The surface this nanobody covers is a largely helical, acid-rich face of the small subunit of a phage terminase from Aureliella helgolandensis, together with the loops beside it.

Target sequence: MSNLKAKTEAKLAEPKTLDETNILSGADILTADKLRAVPVVTHEWKAGSQVYVAELTADERDELEQSWGDYKRERDEEDGIGFRAWCAAYCICDASRNRTFIGRQVEAAETIGKKRGKTASRIFNTAARINGLTKADIDELEKN

Starting nanobody (VHH): EVQLVESGGGLVQAGGSLRLSCVASGITSSLKFMAWYRQPPGNERDWVATIRRDMTYYADSVKGRFTVSRDNAKNTLYLQMNSLEPEDTATYYCWDSRRRIWGQGTLVTVSS

Structure prediction before any mutation:
Amino acid sequence: MSNLKAKTEAKLAEPKTLDETNILSGADILTADKLRAVPVVTHEWKAGSQVYVAELTADERDELEQSWGDYKRERDEEDGIGFRAWCAAYCICDASRNRTFIGRQVEAAETIGKKRGKTASRIFNTAARINGLTKADIDELEKN
Amino acid sequence: EVQLVESGGGLVQAGGSLRLSCVASGITSSLKFMAWYRQPPGNERDWVATIRRDMTYYADSVKGRFTVSRDNAKNTLYLQMNSLEPEDTATYYCWDSRRRIWGQGTLVTVSS
């Protein structure tokens, strides 16, 4: 171990690129992430207003998809609620990343789906982008 | 037709406990998307807890003190309320999110 560190004096200079030599330890990986709340303007809904969109943990990302699948299976009939509104309702949060509609996702998704579409799409597109929902993921989740 | 009837409300001293029940009638499927709300006197109706299949969610103000549960055999939703505080005084409502049906409510009064 020490012999490897001393073997190449000229090579001891750290690489300048982050990606090539900065391999995380197990302890680093176990450190909790600091997740973002990303602001999204909502002027079309109310002048001068905004919401935040949550960056999700892996568990939250799984819950988003599972809860949507569960809702689709359990509703008695099509009710007009689509995945895009469901995702927006899931991810809307305050500046501290406290998700606003925890436990009220059906009602929130229904309301968002009835609001001006440009703004609802902006919220969804932000959520999809920051959470890595690919077009293939979205197409599968929108399938009836 | 589906009907929700809450019960178990009453007067309790601060620090006490109550268990609310919400009995559903006319159900053809299980109680999978259910919630408890409460309306404090003179205020808007606030979300308290949700049960969605096997997942439970709680408002920050009640987390650790309240537990939502379900008995499918009895078509009954429960809210166990422990360590009650005067701020928990409200009319408590059962809500079926899928069918968009409210119960009639049950009054909980917590005295100091």

All structures and binding outcomes here are computed, not measured. Numbering runs sequentially along each chain, and each design is compared with the incumbent, the best one so far.

T50V, in CDR2, is expected to reduce affinity. Neither the starting nanobody nor this variant can be placed reliably on the target, so contacts cannot explain the cost of swapping a hydroxyl for a methyl.

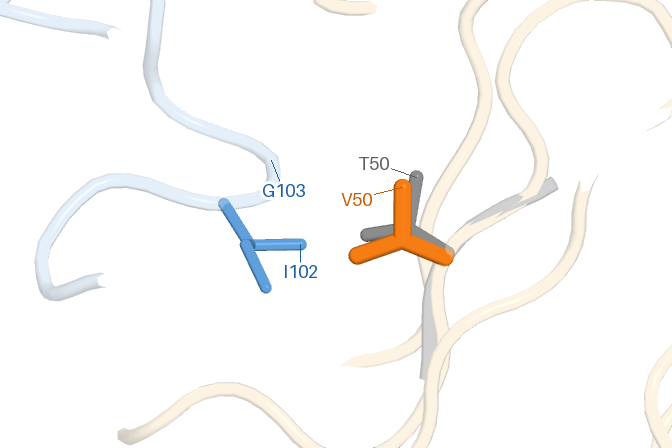
T50V near target Ile102 and Gly103, with the old binder laid onto the new pose, the old side chain gray, the new one orange and target residues blue. Throughout, dashed lines are the polar contacts of just the one model drawn; the text goes by what most predictions agree on, which may be fewer bonds.

R53H, also in CDR2, leaves predicted affinity about the same. The histidine lies against target Asp70 and hydrogen-bonds to it, but this brings no clear advantage, and the starting sequence stays.

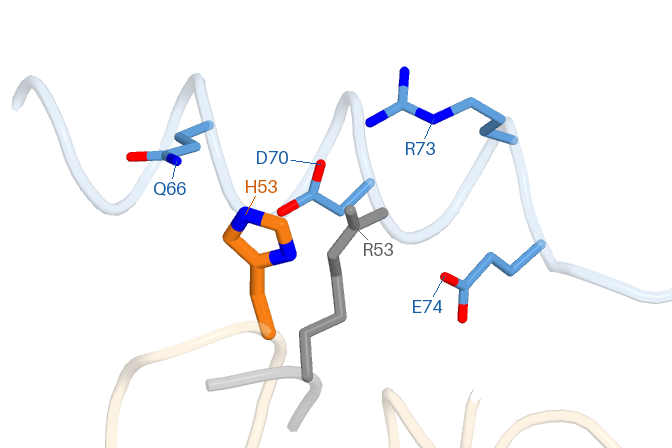
R53H with target Gln66, Asp70, Arg73 and Glu74.

R52Y, one position earlier, is predicted to boost binding and becomes the incumbent. Where the arginine has no dependable placement, the tyrosine rests on target Ser67 and Asp70 and hydrogen-bonds to the latter. A rigid ring with a polar tip may seat on this helix better than a flexible chain.

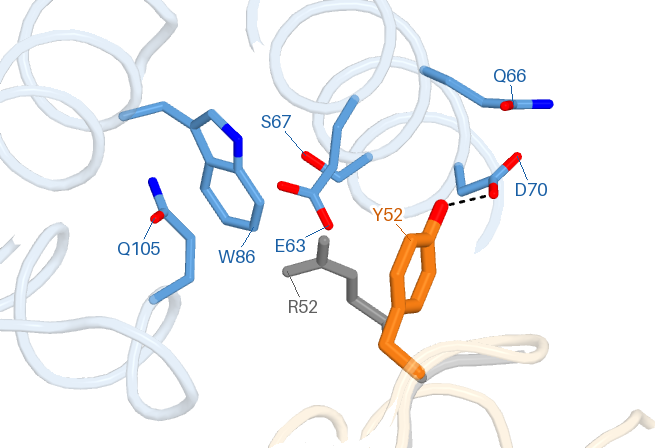
R52Y with target Glu63, Gln66, Ser67, Asp70 and Trp86.

With Y57Q/R100Y, in CDR2 and CDR3, predicted affinity is much lower. The incumbent's Tyr57 hydrogen-bonds to target Glu63 and lies on Ile102 and Gly103, while its Arg100 forms a salt bridge with target Glu110. The variant has no reliable binding mode, and either replacement could be responsible.

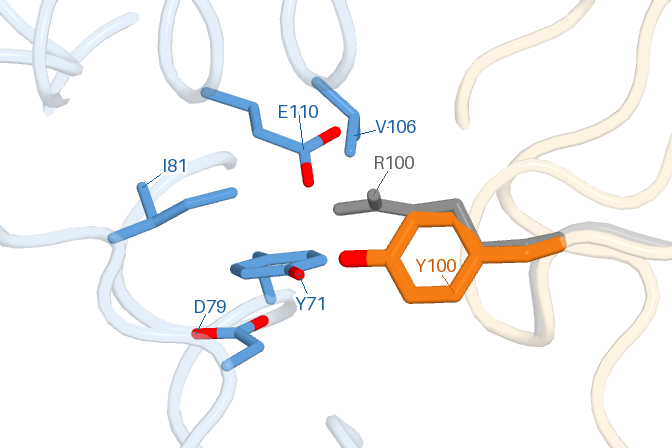
R100Y near target Tyr71, Asp79 and Glu110, with the variant laid onto the earlier design's pose.

The CDR2 pair T50V/R53N is expected to reduce affinity sharply. Binder Thr50 sits on target Gly103 and hydrogen-bonds to its backbone, and binder Arg53 touches Gln66 and pairs with Asp70. Removing both the hydroxyl and the charge may be why the variant finds no settled position.

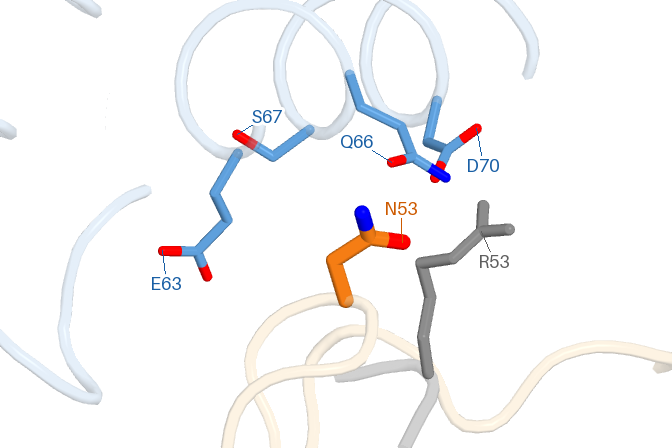
R53N with target Glu63, Gln66, Ser67 and Asp70.

M55R, in CDR2, is expected to enhance affinity and is carried forward. Methionine merely leans on target Glu63. Arginine keeps that contact and adds salt bridges to Asp59 and Glu63, a plausible match for this acidic patch. In CDR1, Ser30 gains a hydrogen bond to target Glu74, and Lys32 meets target Asp70.

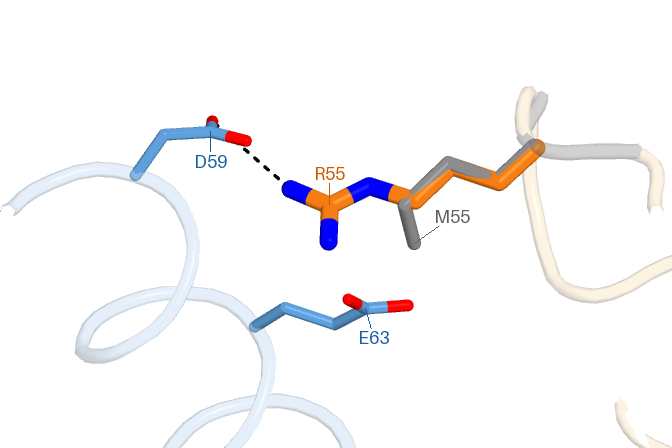
M55R with target Asp59 and Glu63.

Y57L is predicted to diminish binding greatly. Leucine cannot reproduce the tyrosine's hydrogen bond to target Glu63 and has no flat ring to lay over Ile102 and Gly103. The whole placement becomes uncertain, suggesting that hydrophobicity alone is not enough here.

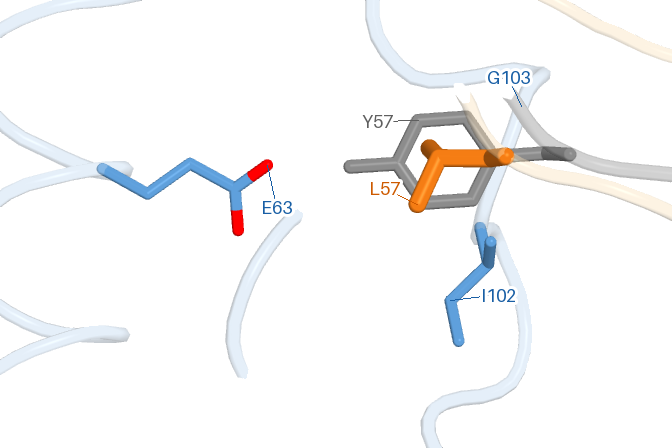
Y57L with target Glu63, Ile102 and Gly103.

For R55L, predicted affinity is lower. Like the original methionine, leucine touches target Glu63 without forming salt bridges to it or Asp59, which points to charge as arginine's advantage. Binder Lys32 gains a salt bridge to Asp70, but binder Tyr52 and Trp95 lose hydrogen bonds to the target's Gln66 backbone and Glu107, respectively.

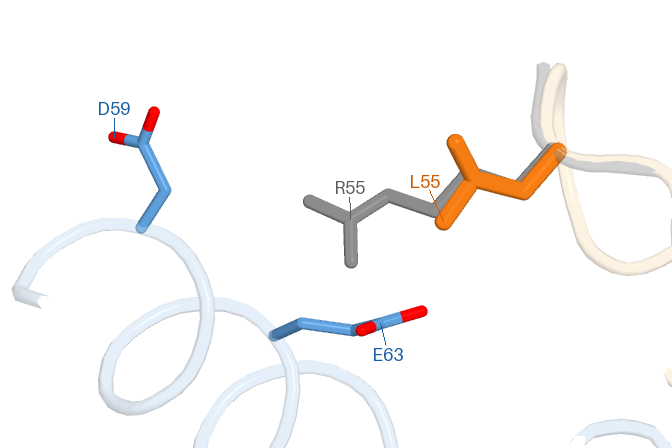
R55L with target Asp59 and Glu63.

K32I/R98L, in CDR1 and CDR3, is predicted to boost binding, and both replacements are kept. Each old side chain forms a salt bridge with target Glu74. Now Ile32 only grazes target Asp70, while Leu98 lies across target Asp70, Tyr71 and Glu74. Binder Arg99 takes over the pairing with Glu74, which may make the old charges dispensable. Binder Tyr52 also reaches Glu63, though binder Phe33 loses contact with Asp70, Tyr71 and Trp86. The gain cannot be assigned to either replacement alone.

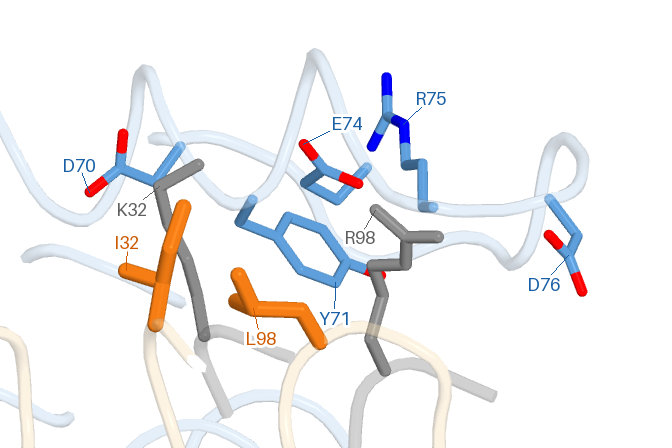
K32I/R98L with target Asp70, Tyr71, Glu74 and Arg75.

With S97P/R99K in CDR3, predicted affinity is higher, giving a new incumbent. Proline settles against target Val106, which serine only brushes, and may stiffen the loop. Lysine shifts the salt bridge from target Glu74 to Asp76 and hydrogen-bonds to the Glu74 backbone. Binder Ile32 gains contact with Glu74 and binder Phe33 with Ser67 and Asp70, while binder Leu98 leaves Asp70. Either replacement, or both, could account for the benefit.

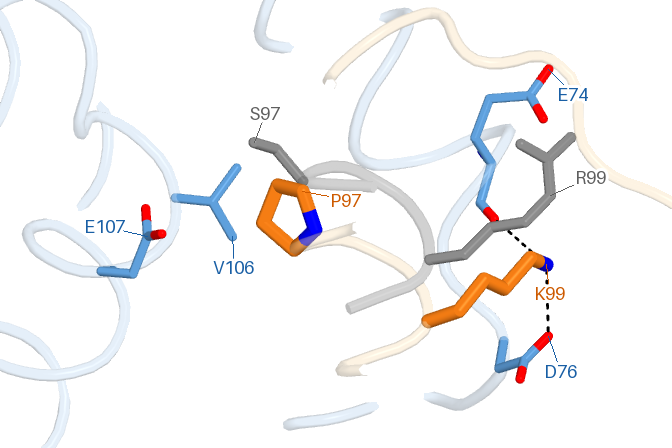
S97P/R99K with target Glu74, Asp76, Val106 and Glu107.

R55L/Y57T is expected to reduce affinity. Leucine gives up the salt bridges to target Asp59 and Glu63 and scarcely reaches the latter. Threonine still meets target Ile102 and Gly103 but lacks the hydrogen bond to Glu63, so both replacements loosen the hold on the same glutamate. The binder's framework Trp47 also slips off Ile102.

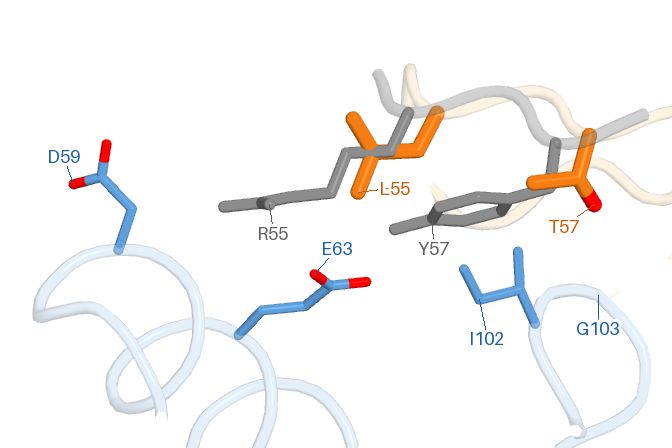
R55L/Y57T with target Asp59, Glu63, Ile102 and Gly103.

R100Y on its own is predicted to diminish binding. The incumbent's arginine now bridges target Asp79 and Glu110, whereas tyrosine just rests against target Arg75, apparently a poor trade for the charge pairing. Binder Ile32, Phe33 and Trp47 lose some packing too.

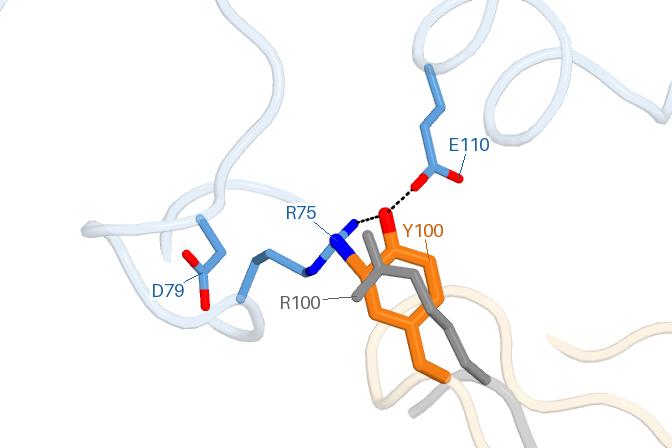
R100Y with target Arg75, Asp79 and Glu110.

R53Y gives lower predicted affinity. Tyrosine keeps the contact with target Gln66 and removes a positive charge near target Arg73, but it turns the salt bridge with Asp70 into a hydrogen bond, and binder Ile32 and Phe33 lose packing. The salt bridge seems worth the nearby repulsion in this incumbent, although histidine does as well as arginine in the poorly placed starting design.

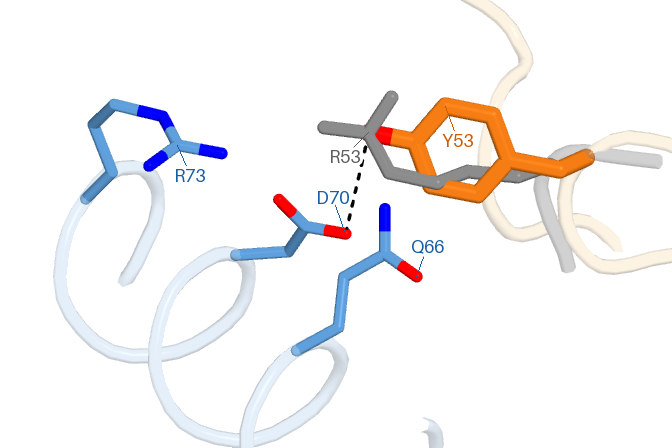
R53Y with target Gln66, Asp70 and Arg73.

S30R/T50N, in CDR1 and CDR2, is expected to reduce affinity. The local contacts do not show why: arginine turns serine's hydrogen bond with target Glu74 into a salt bridge, and asparagine preserves threonine's interactions with target Gly103. The cost may lie elsewhere, since binder Tyr37 loses its hydrogen bond to Glu107, and binder Trp47 and Arg53 part from target Arg104 and Gln66, respectively.

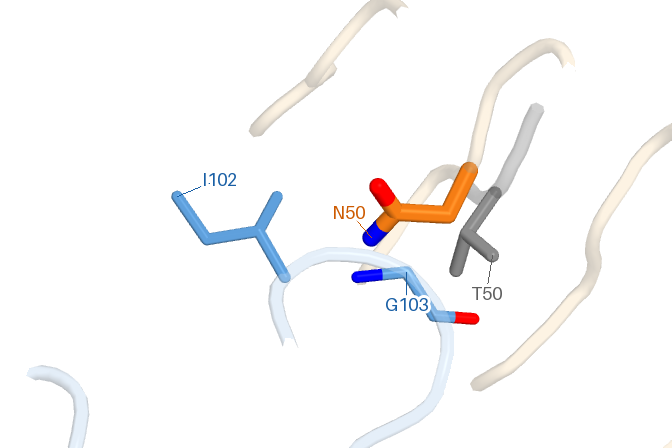
T50N with target Ile102 and Gly103.

Y57N is predicted to diminish binding. Asparagine stays on target Ile102 and Gly103 but is probably too short to hydrogen-bond to Glu63 as well. Binder Arg55 trades its salt bridge with Asp59 for a hydrogen bond to Gln66, and binder Trp47 loses Ile102.

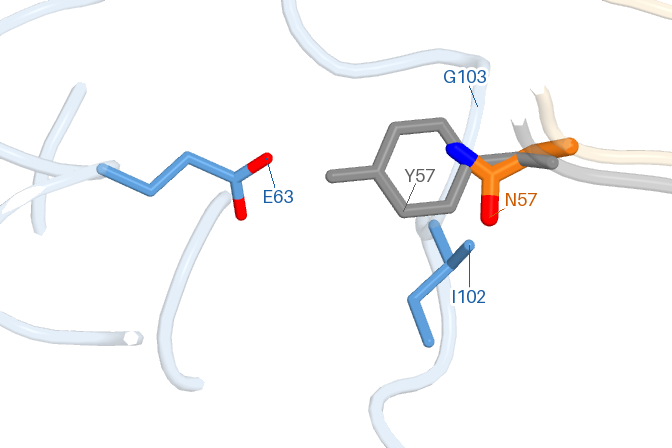
Y57N with target Glu63, Ile102 and Gly103.

For F33N/R55D, in CDR1 and CDR2, predicted affinity is lower. Phenylalanine nestles among target Ser67, Asp70, Tyr71, Trp86 and Val106, where asparagine makes no lasting contact. Aspartate replaces arginine's salt bridges with a negative charge beside target Glu63, and binder Ile32 and Trp47 lose packing. Both replacements look unfavorable, but their effects cannot be separated.

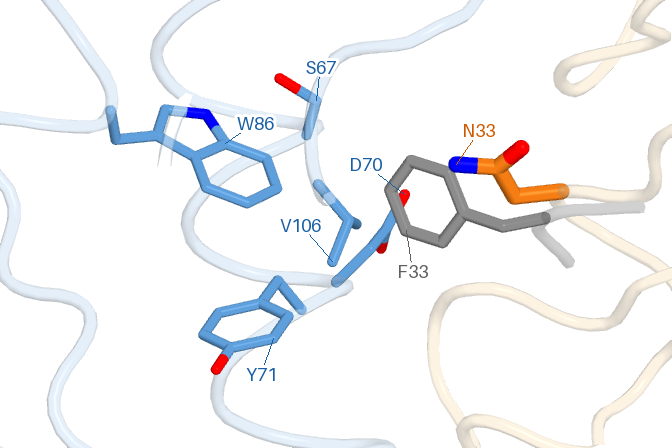
F33N with target Ser67, Asp70, Tyr71, Trp86 and Val106.

R100K is expected to enhance affinity and is kept. Lysine forms the same salt bridges with target Asp79 and Glu110 as arginine does. That fits a preference for positive charge here, but the contacts do not explain lysine's edge.

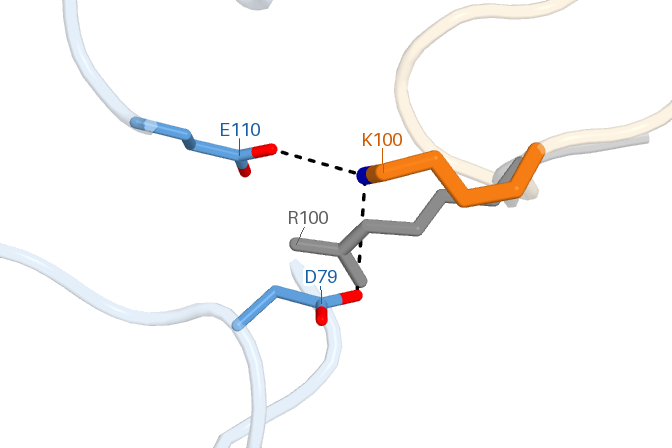
R100K with target Asp79 and Glu110.

The best design overall is therefore K32I/R52Y/M55R/S97P/R98L/R99K/R100K, with a confidently modelled interface and far higher predicted affinity than the start.

Its sequence: EVQLVESGGGLVQAGGSLRLSCVASGITSSLIFMAWYRQPPGNERDWVATIYRDRTYYADSVKGRFTVSRDNAKNTLYLQMNSLEPEDTATYYCWDPLKKIWGQGTLVTVSS

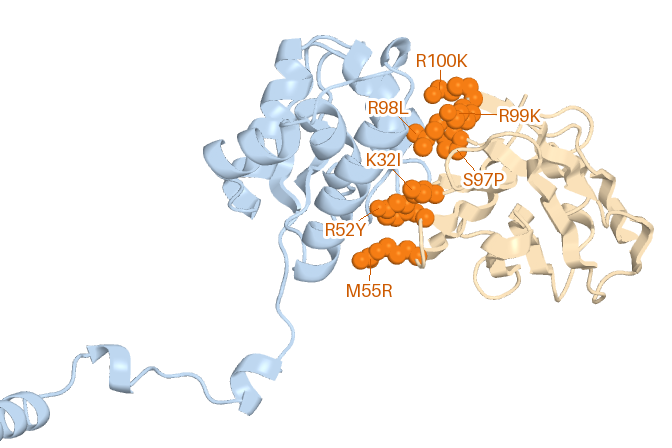
The whole final complex, with the target pale blue, the binder pale orange and the side chains that differ from the start as orange spheres.

Against this target, the predictions favor aromatic side chains lying on the surface, supported by positive charges facing particular carboxylates. CDR2 carries much of the interface. They favor tyrosine at 52 to cover target Ser67 and Asp70, and tyrosine at 57 to span from target Glu63 to Ile102 and Gly103. Threonine at 50 suits the Gly103 backbone, while arginines at 53 and 55 face target Asp70 and the Asp59/Glu63 patch, respectively.

In CDR3, the preferred residue at 100 is lysine, between target Asp79 and Glu110. Binder Pro97 and Leu98 supply nonpolar packing around target Val106 and Tyr71, although they, like Ile32 and Lys99, are supported only as members of pairs, and Lys99 has no steady contact in the final model. Binder Phe33, against target Trp86 and Val106, looks worth keeping. So do the untested Trp47, on the target's Ile102 loop, and Tyr37 and Trp95, which hydrogen-bond to target Glu107.

The predictions argue against smaller side chains at binder position 57, neutral or acidic ones at 55, valine at 50, and tyrosine in place of the charge at 53 or 100. Nor do they reward positive charge everywhere on this acidic face: the design that removes it from 32 and 98 improves, while the one that adds it at 30, alongside T50N, falls behind.